Researcher: The target is the ribosomal processing cysteine protease Prp from Bacillota.

Target sequence: MLKVQLLRKHDEPDLADPGRVPVGILVGFKVLGHAGFAEHGQDIVCAGVSALAQGALLGLQDVLGDKVSFRKQPGYLEVELDVKDAGELAPRTVLRTLELGLLSIARAYSTYIDVAYQDID

Starting nanobody: EVQLVESGGGLVQAGGSLRLSCAASGFSVSNHSMYWYRQAPGKQRVVVASISRLGHKYYSNSVKGRFTISRDNAKNTVYLQMNSLKPEDTAVYYCAREDISADKYTLHWGQGTQVTVSS

The predicted pose of the binder on its target:
């Protein structure tokens, strides 16, 4: 099973409407289980997740250059941004696209991928 | 060799405070996500707080607002400041670092330090 953590920073809570969920932005992600996904190289879920995650890293690097903090090894990809950089339109859109793509895969293939949020302060 | 050594545990009355320390050797705490876990008697080890390489902090709902994770890169040490302690915070507290190997993701654990909160 692939494990994905999406690092999310919420806007300040609206205390006048405590039932309202604060709007959040992504500041990073982790993907675990890249290497050895398919014993026979035919795991479509692994290929889709890898394409989305590595594509997101490349897009962030194109926009932000060296401001993108990442670690990449077989079976592991981790990407982090400072909150101010993650809030800019271009990197925010890259991470939102990644989020939507991963959630779509998870809805279709729920037994192969787990997508969870880590809400940071 | 990677080593994590926790200290600062003890017995404290409810409402009190403790500061746990995790002295690291064999790596730089600034280059890894660092974690505090706890294990109550008969329970599973669960995450309490974490600090990412860029300093993004996570807290479990049970400790948010009461506990603060921090890192001192010069001392190569991670801290957990625990305020407003409750009896349900009684557990062995473990410092952990991610272990990123080619074939799997695991955690390196410290030996643990006991925290006991009396009512």
């Amino acid at each position: 099973m692939l494990k994905v953590q999406l690092l999310r920073k919420h806007d300040e809570p609206d205390l006048a409407d405590p039932g309202r969920v604060p709007v959040g932005i992504l500041v990073g992600f982790k993907v675990l289980g890249h290497a050895g996904f398919a014993e026979h190289g035919q795991d479509i879920v692994c290929a889709g997740v890898s394409a989305l995650a590595q594509g997101a890293l490349l897009g962030l690097q194109d926009v932000l250059g060296d401001k993108v903090s990442f670690r990449k090894q077989p079976g592991y990809l981790e990407v982090e941004l400072d909150v101010k950089d993650a809030g800019e339109l271009a990197p925010r859109t890259v991470l939102r696209t990644l989020e939507l793509g991963l959630l779509s895969i998870a809805r279709a293939y729920s037994t192969y991928i787990d997508v969870a949020y880590q809400d940071i302060d | 060799e990677v080593q994590l050594v926790e200290s600062g545990g003890g017995l404290v009355q409810a409402g009190g405070s403790l500061r746990l320390s995790c002295a690291a050797s064999g790596f730089s705490v600034s280059n890894h996500s660092m974690y505090w876990y706890r294990q109550a008697p008969g329970k599973q080890r669960v995450v309490v707080a974490s600090i990412s390489r860029l300093g993004h902090k996570y807290y479990s709902n049970s400790v948010k607002g009461r506990f603060t994770i921090s890192r001192d890169n010069a001392k190569n040490t991670v801290y957990l400041q625990m305020n407003s302690l409750k009896p349900e915070d009684t557990a062995v507290y473990y410092c952990a670092r991610e272990d990123i190997s080619a074939d799997k993701y695991t955690l390196h654990w410290g030996q643990g330090t006991q925290v006991t909160v009396s009512s």

Modeller: Every structure and binding effect described here is computed, not measured.

Researcher: What does L54T do? In the binder's CDR2, L54 rests against target S69, E80 and L81, and its backbone hydrogen-bonds to E80.

Modeller: Predicted affinity falls. No reliable pose emerges, but threonine may be too short and polar to cover that patch.

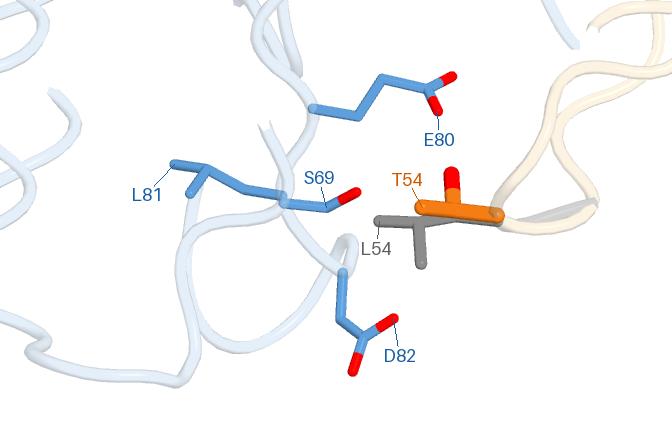
L54T is overlaid on the parent pose near target S69, E80 and L81, with the old side chain gray, the new orange and target residues blue. Dashes in these pictures mark polar contacts in a single prediction; a bond that most other predictions lack is treated as absent in the text.

Researcher: And R53L/Y58I/E98D? Binder R53 forms salt bridges with target E78 and E80, Y58 touches target Q118, and E98 hydrogen-bonds to target Y76.

Modeller: Together they are expected to hurt. The pose is uncertain; losing arginine's charge pairing is plausible as a cause, but no swap is isolated.

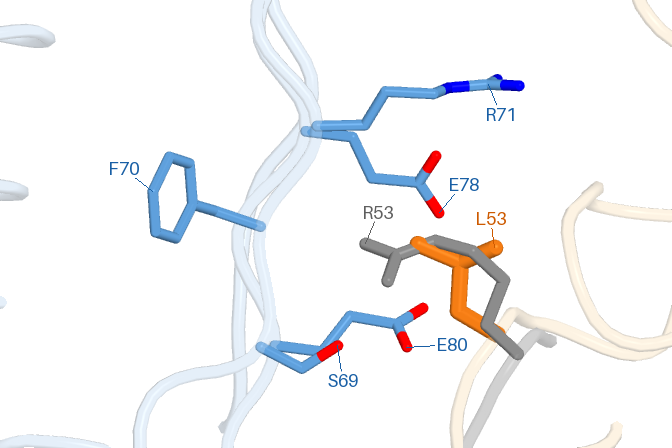
R53L is shown with target S69, R71, E78 and E80.

Researcher: What about L54K, replacing the leucine beside target S69, E80 and L81?

Modeller: It is predicted to weaken binding, leaving no dependable pose. Lysine could in principle pair with E80, so this result and threonine's suggest that nonpolar contact matters more here.

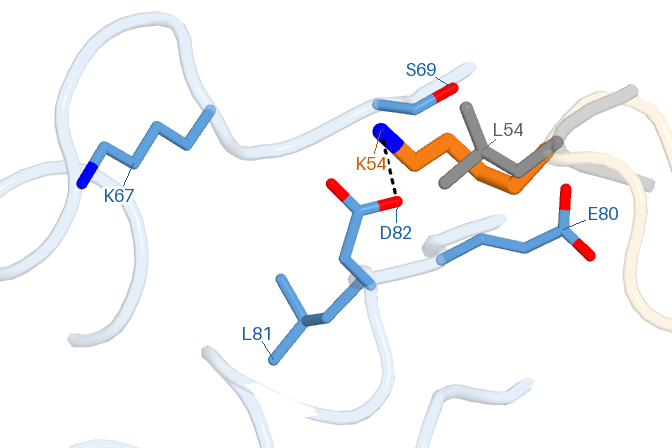
L54K appears beside target S69, E80 and L81.

Researcher: How does S33W/S50K fare? S33 in CDR1 only grazes target K30 and E78, while S50 in CDR2 hydrogen-bonds to target Q118.

Modeller: Predicted affinity rises, and both swaps enter the parent sequence. W33 lies against target L7, K30 and E78 and hydrogen-bonds to E78, while K50 keeps the Q118 bond. Tryptophan probably fills unused space, though either swap could contribute. Binder R53 loses its bonds to target E80.

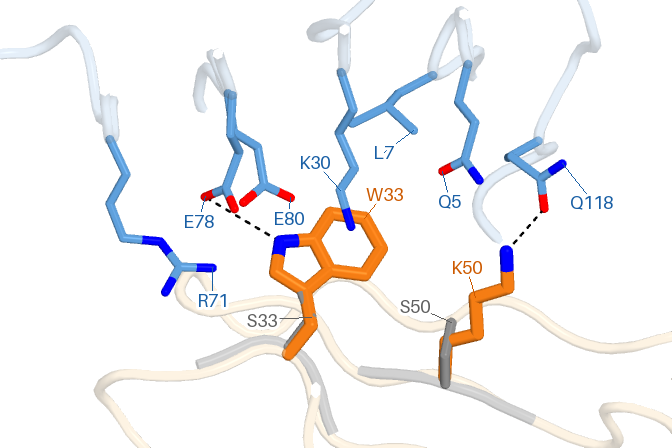
S33W/S50K is shown with target L7, K30, E78 and Q118.

Researcher: What about S52H/H56W in CDR2? Both old residues hydrogen-bond to target E80, and H56 also touches target I120.

Modeller: Predicted affinity falls sharply. There is no trustworthy pose, but the larger side chains may crowd the area around E80.

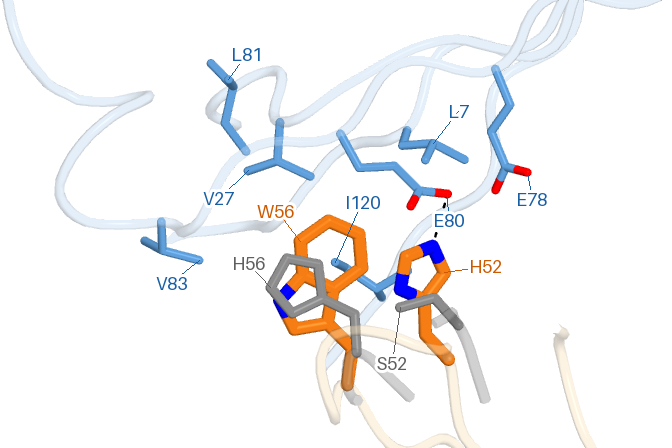
S52H/H56W appears among target V27, E80, L81 and I120.

Researcher: And W33R, replacing the ring against target L7, K30 and E78?

Modeller: That is expected to hurt badly. Its placement is unresolved; arginine might pair with E78, but presumably sacrifices the ring's broad contact and brings positive charge near K30.

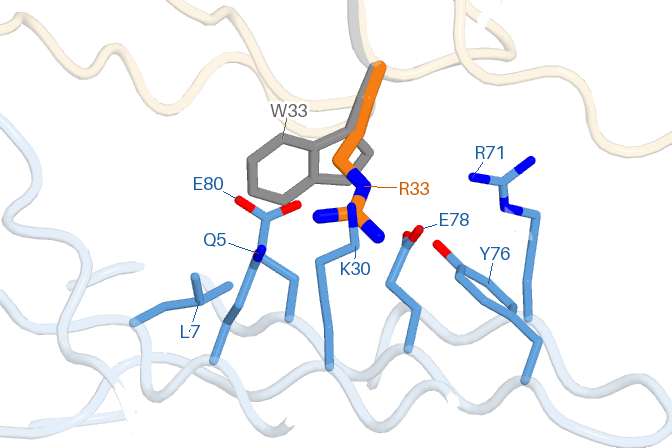
W33R is overlaid on the parent pose near target L7, K30 and E78.

Researcher: Binder Y58 now lies against target L7, Q118, D119 and I120. What does Y58T do?

Modeller: It is predicted to weaken binding greatly. With no reliable pose, I can only infer that threonine offers too little hydrophobic surface.

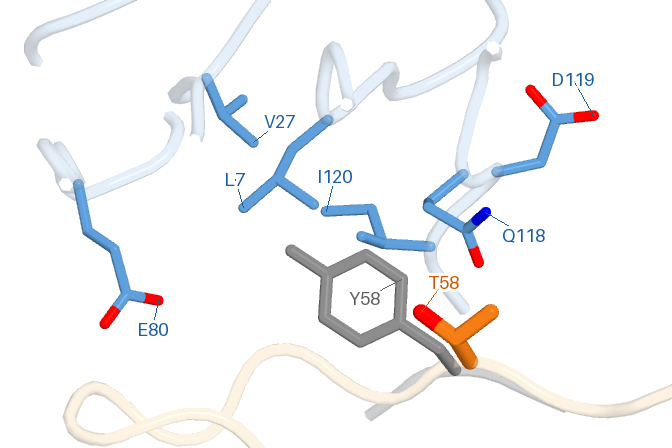
Y58T is shown with target L7, Q118, D119 and I120.

Researcher: Consider L54S/K57V/E98Q. Binder L54 covers target S69, E80 and L81, and K57 bonds backbone to backbone with target D121. In CDR3, E98 now forms salt bridges with target K30 and R71.

Modeller: Predicted affinity falls steeply, and the geometry is unsettled. Serine removes nonpolar bulk and glutamine removes a charge; either could be responsible, as could valine.

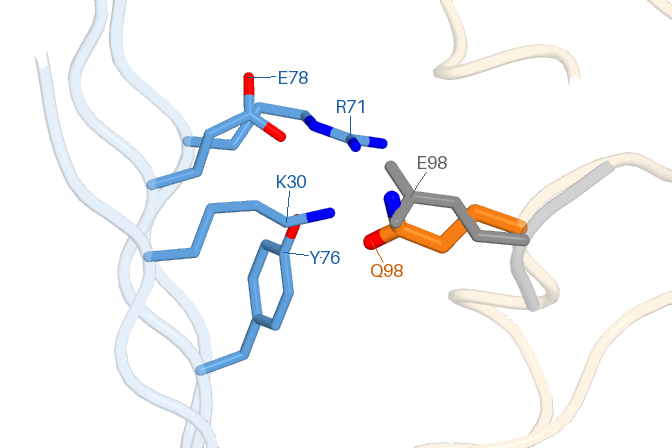
E98Q is overlaid on the parent pose near target K30, R71, Y76 and E78.

Researcher: What about Y58I/A102D/K104E? Y58 meets target L7 and Q118 through I120, while A102 and K104 in CDR3 make no lasting contact.

Modeller: This variant is predicted to strengthen binding greatly and becomes the parent sequence. I58 touches target Q118 and I120, and binder R53 regains its backbone bond to target E80. D102 and E104 remain unengaged. Isoleucine may supply hydrophobic surface that threonine lacks, but the contacts neither explain so large a gain nor single out one swap.

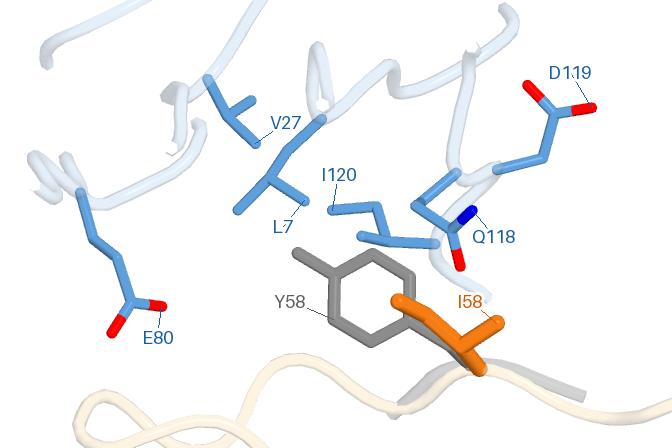
Y58I appears beside target L7, Q118 and I120.

Researcher: And S52Y/K57N/I100K? Binder S52 bonds to target E80 and K57 to target D121. I100 touches target Y76, with a backbone bond to target Q73.

Modeller: The combination is expected to hurt severely, and yields no credible pose. Tyrosine may overfill serine's space, or lysine may be repelled by target R71.

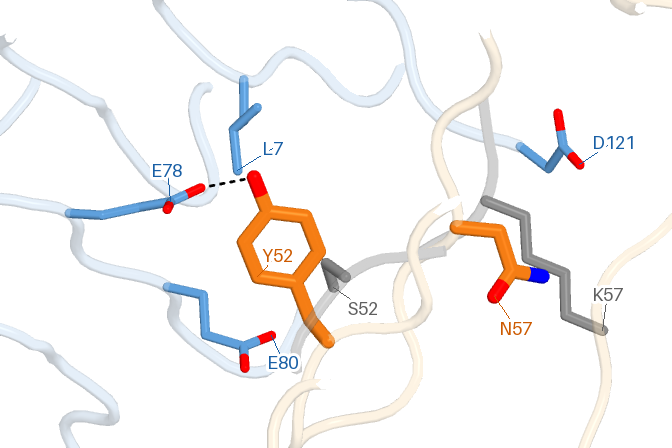
S52Y/K57N is shown with target E78, E80 and D121.

Researcher: What does E98D do alone? The glutamate pairs with target K30 and R71 and bonds to target Y76, near the like-charged target E78.

Modeller: It is expected to help, so D98 joins the parent sequence. It keeps the R71 salt bridge and stays near E78, but loses the K30 and Y76 bonds, while binder I100 gains contact with R71. Perhaps the shorter acid lets CDR3 settle better; the contacts alone do not explain it.

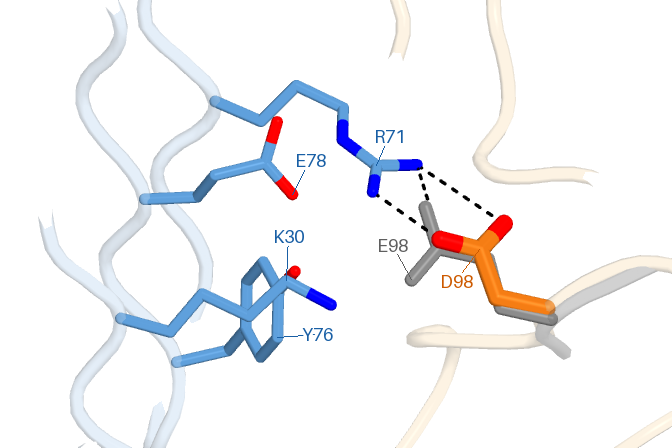
E98D appears among target K30, R71, Y76 and E78.

Researcher: How about H56F/I100E? Binder H56 hydrogen-bonds to the backbone of target L81 and touches target I120. I100 rests against target R71, Q73 and Y76.

Modeller: Predicted affinity falls a long way. F56 touches target V27, V83 and I120 but loses the hydrogen bond. E100 bonds to Q73 and forms a salt bridge with R71, while binder D98 loses its own. The new contacts apparently cannot repay those displaced.

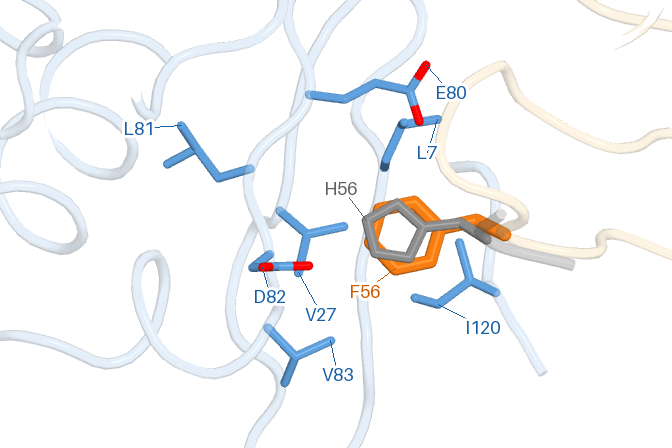
H56F is shown with target V27, L81, V83 and I120.

Researcher: And Y35W in CDR1, where tyrosine now just brushes target K30?

Modeller: The swap is predicted to weaken binding. W35 finds no stable contact, and binder I100 loses contact with target R71, so the larger ring may disturb CDR3.

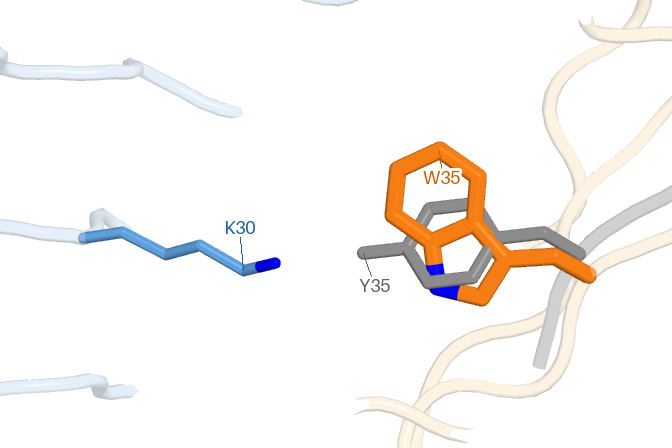
Y35W appears near target K30.

Researcher: What about H56N/D103I? H56 engages target L81 and I120, while D103 in CDR3 hardly reaches target P74.

Modeller: Here predicted affinity falls. N56 still touches I120 but bonds to target E80 instead of L81, and I103 meets target H34. Binder R53 loses its salt bridge and backbone bond to E80, possibly through competition from asparagine.

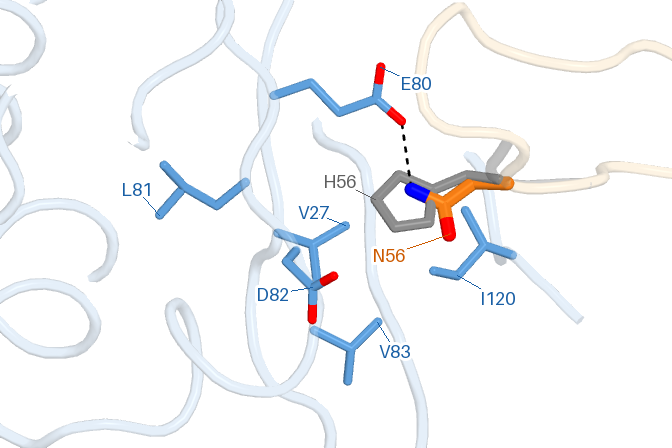
H56N is shown with target E80, L81 and I120.

Researcher: And Y35F/S52Q/D103E? Binder S52 hydrogen-bonds to target E80, whereas Y35 and D103 merely skim target K30 and P74, respectively.

Modeller: They are expected to hurt greatly, with no clear pose. Every variant enlarging S52 fares badly, suggesting tight space, although each includes other swaps.

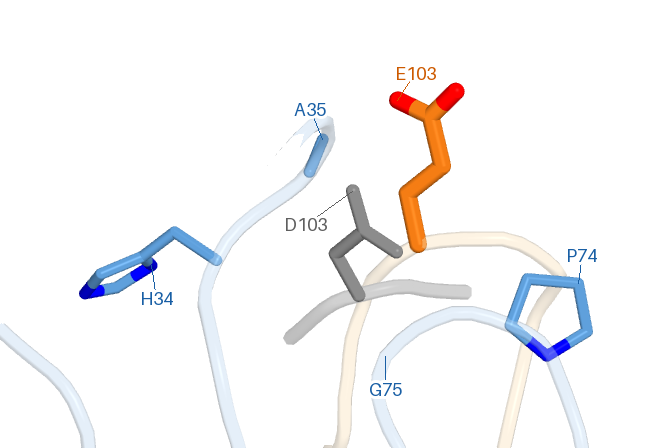
D103E appears near target H34, A35, P74 and G75.

Researcher: What does I100T/D103V do? I100 lies across target R71, Q73 and Y76, and D103 grazes target P74.

Modeller: The pair is predicted to weaken binding. T100 still touches R71 and Y76 and hydrogen-bonds to Q73, while V103 has no lasting partner. Binder Y105 loses contact with target Y76, hinting that isoleucine's bulk supports this cluster.

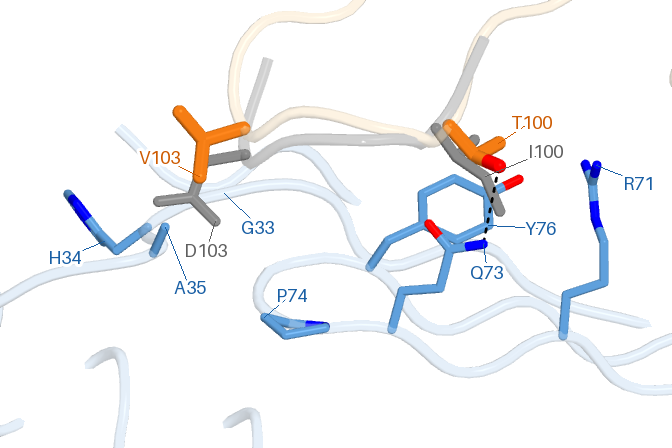
I100T/D103V is shown with target R71, Q73, P74 and Y76.

Researcher: Which design comes out best overall?

Modeller: The one carrying S33W/S50K/Y58I/E98D/A102D/K104E, with a confidently modelled interface and predicted affinity far above the start.

Final sequence: EVQLVESGGGLVQAGGSLRLSCAASGFSVSNHWMYWYRQAPGKQRVVVAKISRLGHKIYSNSVKGRFTISRDNAKNTVYLQMNSLKPEDTAVYYCARDDISDDEYTLHWGQGTQVTVSS

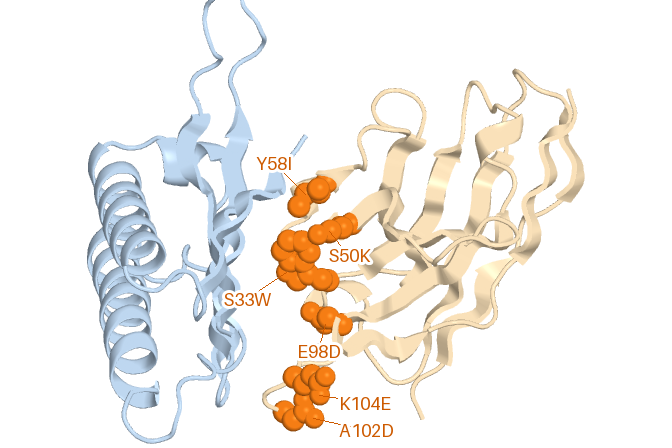
The final complex shows the target in pale blue and the binder in pale orange, with changed side chains as orange spheres.

Researcher: What does this target want from a binder?

Modeller: The predictions favor a CDR2 fitted around target E78, E80 and L81: a small hydrogen-bonding S52, a positive R53, a nonpolar L54 and an H56 that bonds to the target backbone. Binder K50, K57, Y59 and a hydrophobic I58 hold the target's end, from Q118 to D121.

Elsewhere they favor a broad aromatic W33 over target L7, K30 and E78, a short acidic D98 paired with target R71, and hydrophobic I100 and Y105 against target Y76.

They argue against polar replacements at binder position 54, arginine at 33, tryptophan at 35 and threonine at 58. Enlarging S52 or replacing R53, H56 or I100 also looks unfavorable, though that evidence comes only from combined swaps.